Q: What chemical problem does this site on the head-to-tail adaptor from Cheoctovirus pose?

A: A binder has to cover nonpolar and aromatic side chains spread over strands and loops, while accommodating exposed backbone groups and acidic residues. All structures and binding outcomes here are computed predictions, not laboratory measurements.

Q: The target sequence is: MSDVVERAKADMELWGRTPCVEIEVLTGMTAAEDAYRRAPETVAELVAEVERLRAEKLGLEISESNLLVELRNEVERLRPRVIETVEQLDALPEGSIVEAVIGVPEVKWDGCWYAMTADAFEPDLPAHVLYIPEVGK

The starting minibinder is: SEEEEERRRQIEEAERRIPENLRKIKELKEKEAAGDDSPEIREEIEEVEESYRDDVDLILELAQ

Predicted starting complex, target first:
């Protein structure tokens, strides 16, 4: 399928070889004849504007694609984690905070889990991860 | 940003206080279990437990 812009460019090359300039020396031309004389210039301006808009659109599509990748990565980083096994629970770093099915947060310290009452007991599973300390501390 | 650095600093301070408060609660409850169950010890336990809860709540609030 041909691109109409490519067709217009081809026509512009042919028009550049046609001696249309002889008509310009005639005085008293009608509005229709003036419009015809301007057509190659008008088409050239439209082609340039379409190409500018195509370039702008492409730049926006690239920016949108990059932003979507960044957002997907951020959502995955922030995605709530559900702990379903004791092994997963034990793998969490010190200072992690989880919320068991009952909805009571617990903090991991010194290999134990502490409720908000500061009593030590292992949370029921499944549990949601509410906070994990930053790596590299 | 300056706001993110301040939030991170507050979280780090709370993270440091939590082990200290949990250790203190453990020590006080051990004294209570050993028979030293005065009202003053019970009051101190409650105060440190409240501080511990406040720090946990602070971390969860700021980490969002």

How do they meet?

A: The binder uses two helices. Its residues run to 64, so every higher number here belongs to the target. In the first helix, Glu15 hydrogen-bonds to Tyr131, and Leu22 rests against Trp109, Tyr114 and Ala118. In the second, Tyr52, Val56, Ile59 and Leu60 cover a patch that includes Ile97, Val107 and Met116. Arg8 and Lys29 form salt bridges with Glu134 and Asp119, respectively. Each mutant is made from the best design so far, called the reference, and compared with it.

Q: What does Tyr52→Gln/Leu60→Met do?

A: Predicted binding is reduced. Tyr52 touches Val107, Met116 and Ala118 and hydrogen-bonds to the backbone of Tyr114 and Ala115, whereas glutamine keeps only Met116. Met60 also loses Ile97. Thinner nonpolar coverage at either position could be responsible.

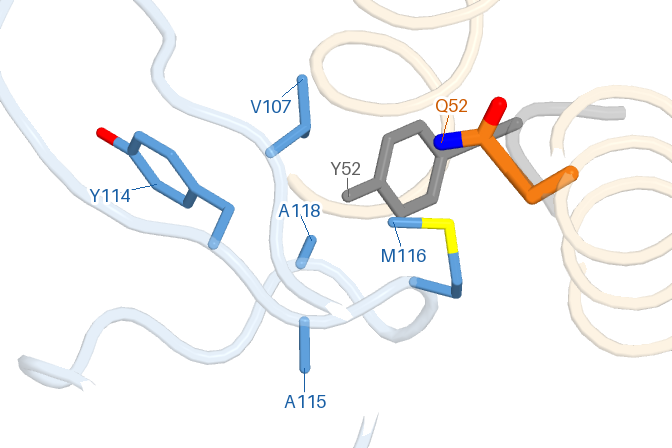
Tyr52→Gln near Val107, Tyr114, Ala115, Met116 and Ala118, with the old side chain gray, the new one orange and target residues blue. Dashes in these pictures mark polar contacts in a single prediction; the discussion ignores those that don't recur across predictions.

Q: And Glu46→Arg/Tyr52→Phe?

A: Predicted binding is essentially unchanged. Phenylalanine gives up the backbone hydrogen bonds but keeps tyrosine's nonpolar contacts, suggesting that the ring matters more than its hydroxyl. Neither residue at 46 engages the target steadily.

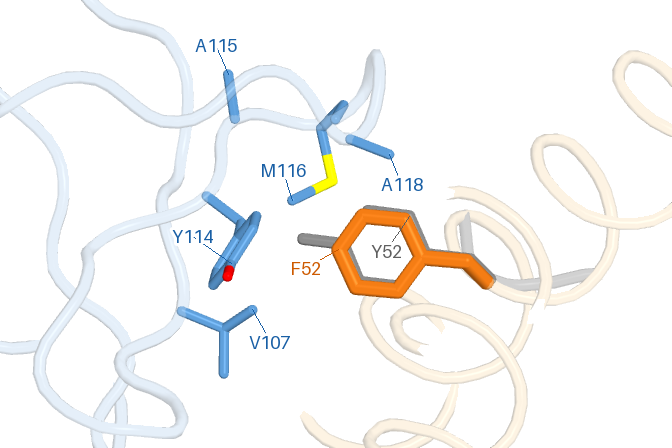
Tyr52→Phe beside Val107, Met116 and Ala118.

Q: How does Arg8→Tyr/Leu22→Met fare?

A: It comes out behind in the prediction. Tyr8 loses the Glu134 salt bridge, Met22 no longer reaches Ala118, and Tyr52 loses its bond to the Tyr114 backbone. Any of these might contribute.

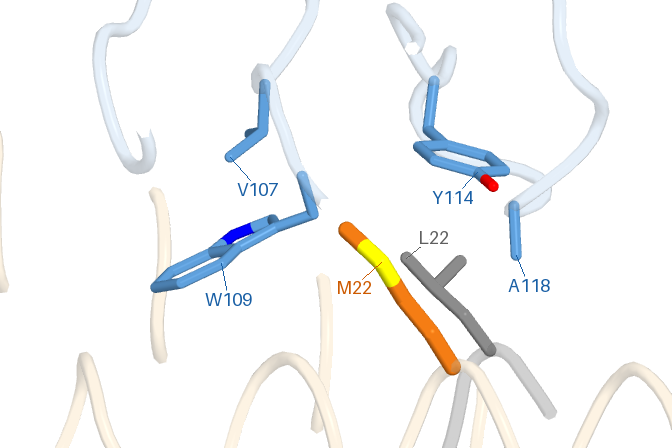
Leu22→Met near Trp109, Tyr114 and Ala118.

Q: What about Leu22→Ile/Val56→Glu?

A: Predicted binding is sharply reduced. Ile22 loses Ala118, and position 56 moves from Val107 and Met116 to Ile97 and Pro105. A carboxylate among nonpolar groups is probably costly, since it sheds water without gaining a charged partner.

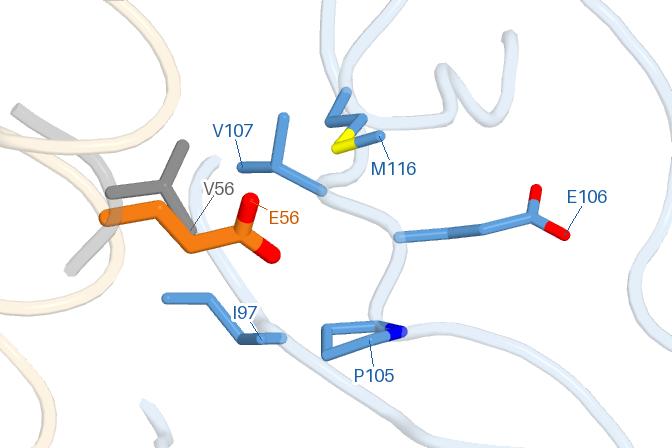
Val56→Glu among Ile97, Pro105, Val107 and Met116.

Q: Glu49→Ala/Tyr52→Phe?

A: This mutant is level with the reference in the prediction. Position 49 only grazes the target before and after, and the ring at 52 again holds its nonpolar neighbors without a hydroxyl.

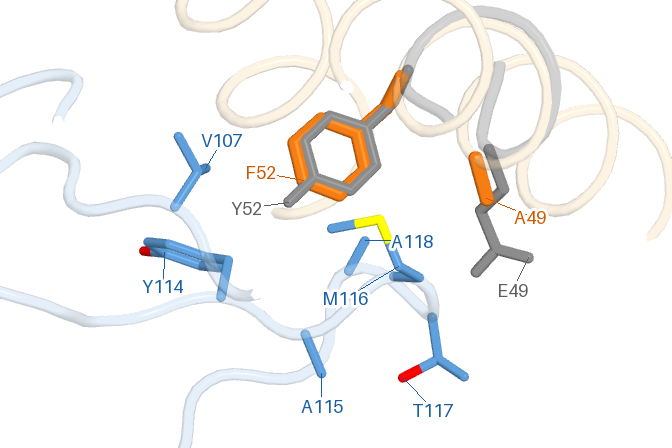
Glu49→Ala/Tyr52→Phe near Val107, Met116, Thr117 and Ala118.

Q: What follows from Ile11→Ala/Glu15→Lys?

A: Predicted binding is reduced. Alanine loses a faint touch on Tyr131, while Lys15 still lies against that residue and hydrogen-bonds to it. These small differences do not clearly explain the result.

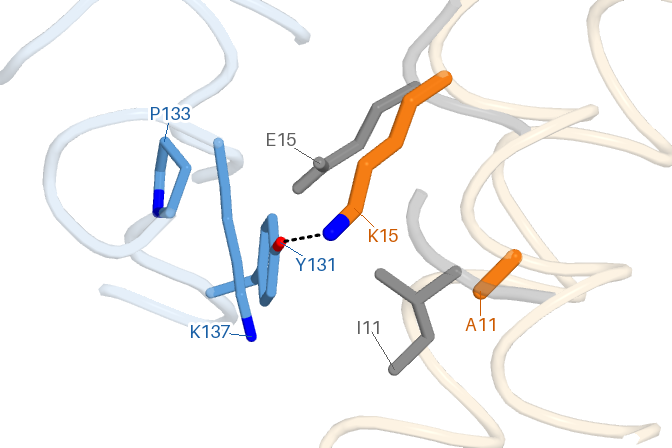
Ile11→Ala/Glu15→Lys near Tyr131, Pro133 and Lys137.

Q: And Glu15→Arg/Arg53→Met?

A: It falls far behind in the prediction. Arg15 touches Tyr131 and Pro133 but lacks glutamate's hydrogen bond, and Arg8 now sits near the like-charged Lys137. Met53 retains Met116, so the first helix is the likelier source of the loss.

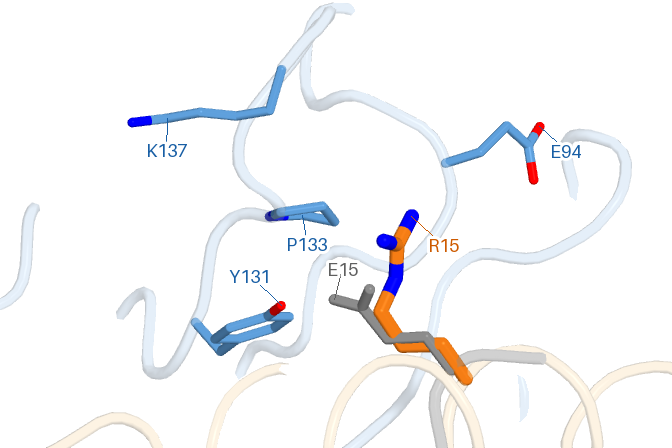
Glu15→Arg near Glu94, Tyr131, Pro133 and Lys137.

Q: What happens with Lys29→Arg/Leu60→Ile?

A: Predicted binding is improved, and this mutant becomes the reference. Arg29 keeps the Asp119 salt bridge, leans on Ala118 and hydrogen-bonds to the backbone of Thr117 and Ala118, as its broad guanidinium group allows. Ile60 adds Pro105 to leucine's contacts with Ile97 and Leu130, and Ile11 settles against Tyr131. Either edit, or both, could supply the gain.

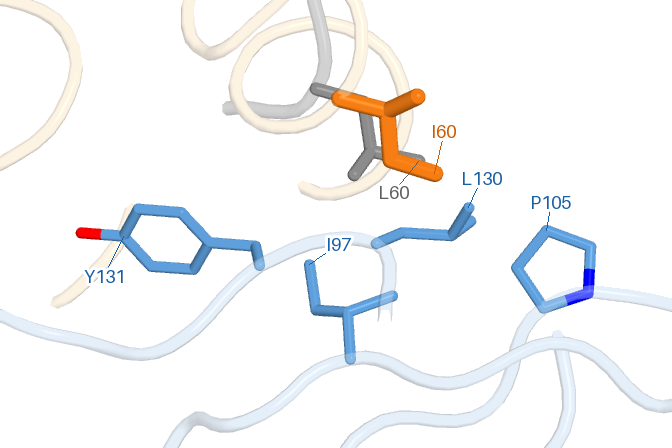
Leu60→Ile beside Ile97, Pro105 and Leu130.

Q: Glu2→Pro/Asp54→Glu?

A: Predicted binding stays about the same. Neither position has a lasting target contact, before or after.

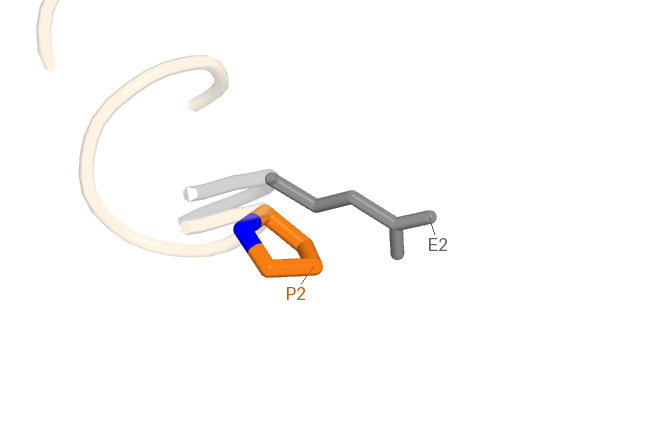
Glu2→Pro, with no target residue close enough to be drawn.

Q: How about Glu15→Asn/Leu22→Ala?

A: This one comes out behind in the prediction. Asn15 leaves Tyr131 for the backbone of Gly95, and the small Ala22 reaches only Trp109. Arg29 and Tyr52 also lose backbone bonds, to Ala118 and Tyr114 respectively, suggesting that the disturbance spreads.

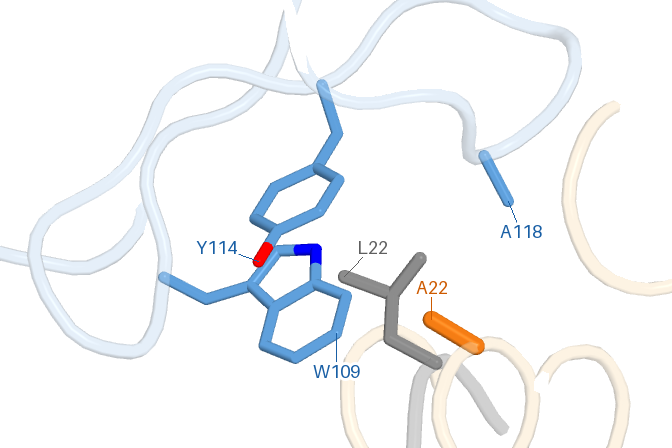
Leu22→Ala near Trp109, Tyr114 and Ala118.

Q: What does Pro19→Gly/Asp57→Tyr do?

A: It comes out ahead in the prediction and is the new reference. Asp57 merely brushes Met116, whereas tyrosine lies against Pro105 and Met116 and hydrogen-bonds to the Gly103 backbone. Gly19 loses most of proline's contact with Trp109. The added contacts point to Tyr57, though its effect is not isolated.

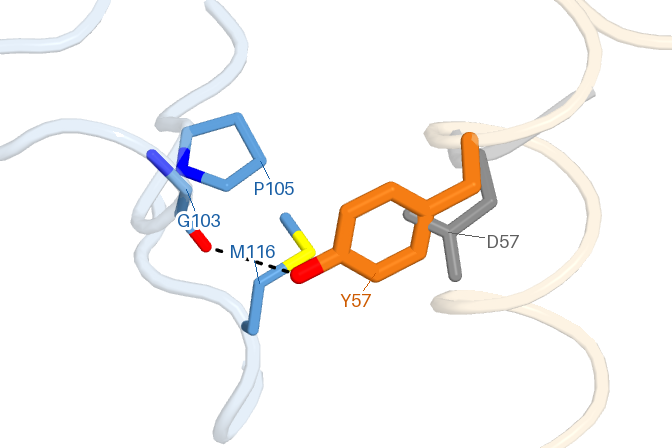
Asp57→Tyr beside Gly103, Pro105 and Met116.

Q: And Gly19→Pro/Lys26→Phe?

A: Predicted binding is effectively unchanged. Pro19 regains Trp109, and Phe26 meets Trp109 and Tyr114, which lysine only skims. Losses may offset this: the Arg8 salt bridge goes, Leu22 leaves Tyr114, and Tyr52 no longer rests on Ala115.

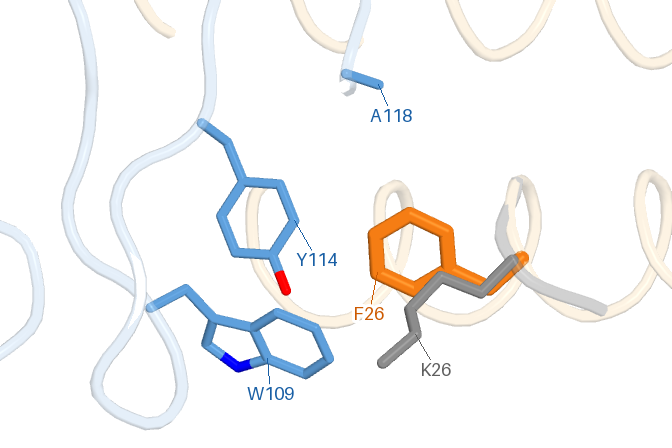
Lys26→Phe near Trp109, Tyr114 and Ala118.

Q: Tyr57→Ser/Ala63→Gly?

A: Predicted binding is reduced. Serine loses Gly103 and Pro105 and scarcely reaches Met116, which fits a useful role for tyrosine. However, Gly63 also loosens contact with Tyr131 and may destabilize the helix, and the Arg8 salt bridge disappears.

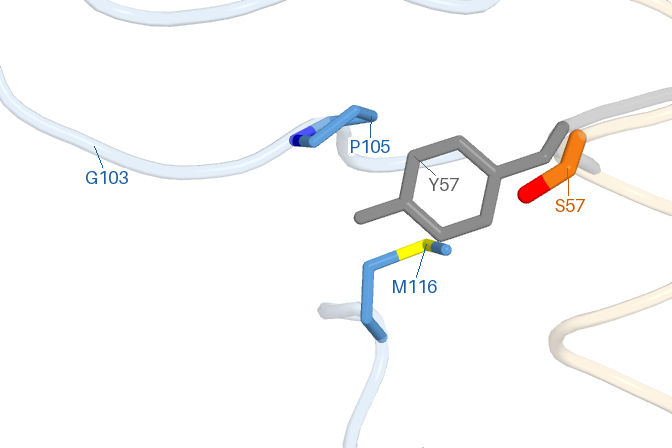
Tyr57→Ser near Gly103, Pro105 and Met116.

Q: What about Glu15→Arg/Leu22→Val?

A: The prediction puts it far behind. Arg15 abandons Tyr131 for Pro133 and the Glu94 backbone, while the shorter Val22 loses Ala118. A new hydrogen bond from Lys26 to Tyr114 apparently cannot compensate.

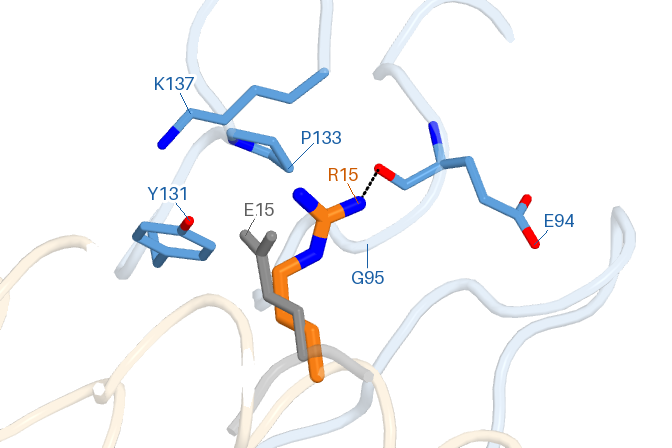
Glu15→Arg near Glu94, Tyr131 and Pro133.

Q: How does Ile11→Pro/Ala63→Thr compare?

A: Predicted binding is about level, so the reference stays. Both positions keep their contact with Tyr131. Arg53 gains a bond to the Met116 backbone and Glu15 reaches Pro133, but Glu12 comes near the like-charged Glu134, and these effects may cancel.

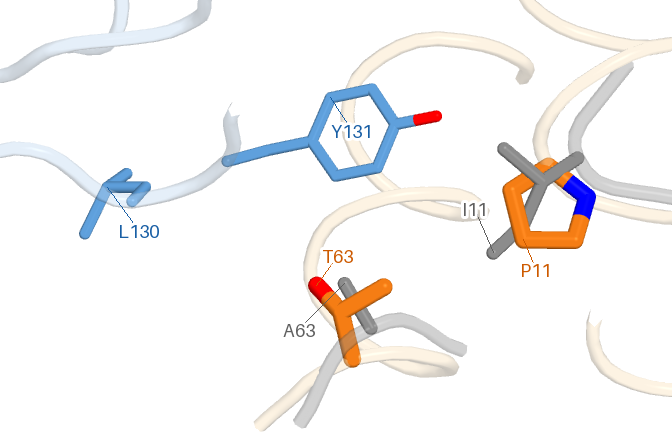
Ile11→Pro/Ala63→Thr near Leu130 and Tyr131.

Q: And Leu22→Phe/Tyr52→Leu?

A: Predicted binding is greatly reduced. Phe22 adds Val107 to its neighbors, but Leu52 keeps only Ala118, giving up Val107, Ala115, Met116 and the backbone bonds. Nonpolar character alone seems insufficient at 52.

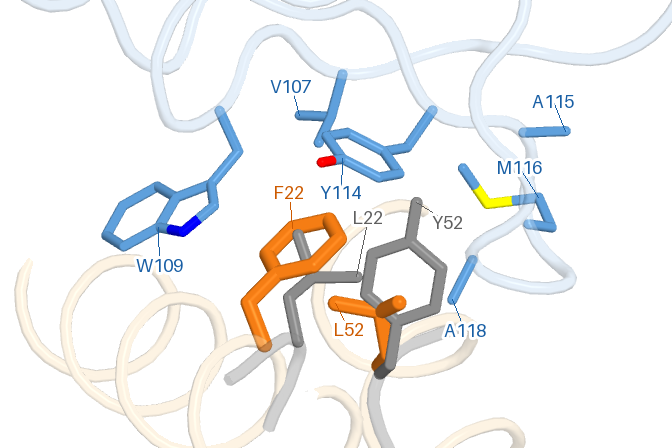
Leu22→Phe/Tyr52→Leu among Val107, Trp109, Tyr114, Met116 and Ala118.

Q: What of Leu22→Phe/Ile60→Leu?

A: It comes out behind in the prediction. Phe22 has the same neighbors as leucine, while Leu60 loses Pro105. Tyr52 also slips off Ala115, and Tyr57 off Met116. The bulkier ring may shift the helices, or the return to leucine at 60 may carry the cost.

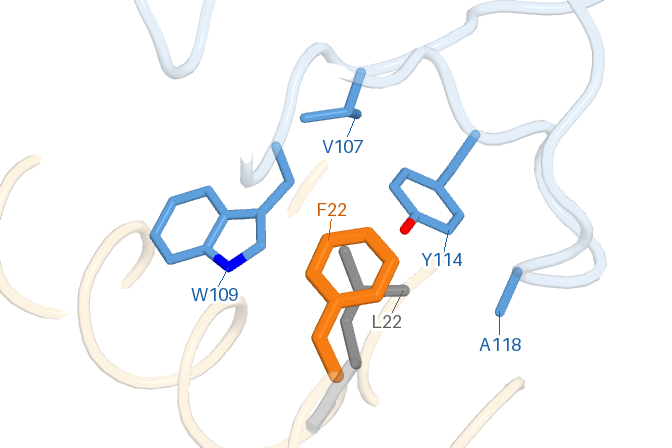
Leu22→Phe beside Trp109, Tyr114 and Ala118.

Q: Which design is best overall?

A: The one carrying Pro19→Gly/Lys29→Arg/Asp57→Tyr/Leu60→Ile. It is far ahead of the start in predicted binding, and its interface is modelled with confidence.

Its sequence is: SEEEEERRRQIEEAERRIGENLRKIKELREKEAAGDDSPEIREEIEEVEESYRDDVYLIIELAQ

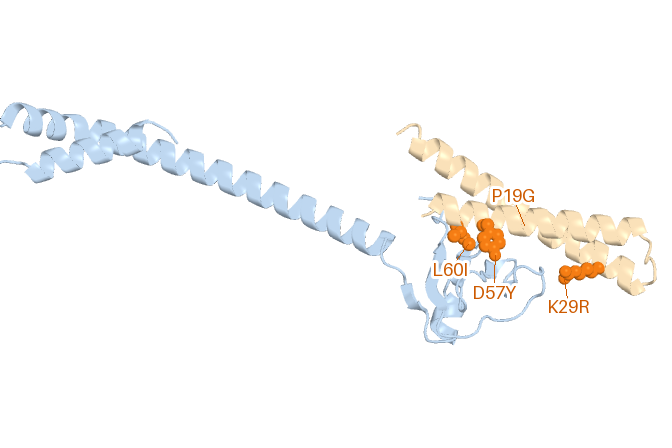
The whole final complex, with the target pale blue, the binder pale orange and side chains that differ from the start as orange spheres.

Q: What does this target want from a binder?

A: The predictions favor an aromatic ring at 52, either tyrosine or phenylalanine, over Val107, Met116 and Ala118. They favor nonpolar coverage of Ile97 and Pro105 by Val56 and Ile60, with Tyr57 reaching the Gly103 backbone and Arg29 engaging Asp119 and the adjacent backbone. Leu22 seems to suit the surface formed by Trp109, Tyr114 and Ala118, and Glu15 suits Tyr131: every mutant that replaces either falls behind.

Because the edits come in pairs, these preferences are inferences. The changes that look best avoided are a charge at 56, loss of the ring at 52 or 57, a different size or shape at 22, and a positive residue at 15, especially arginine.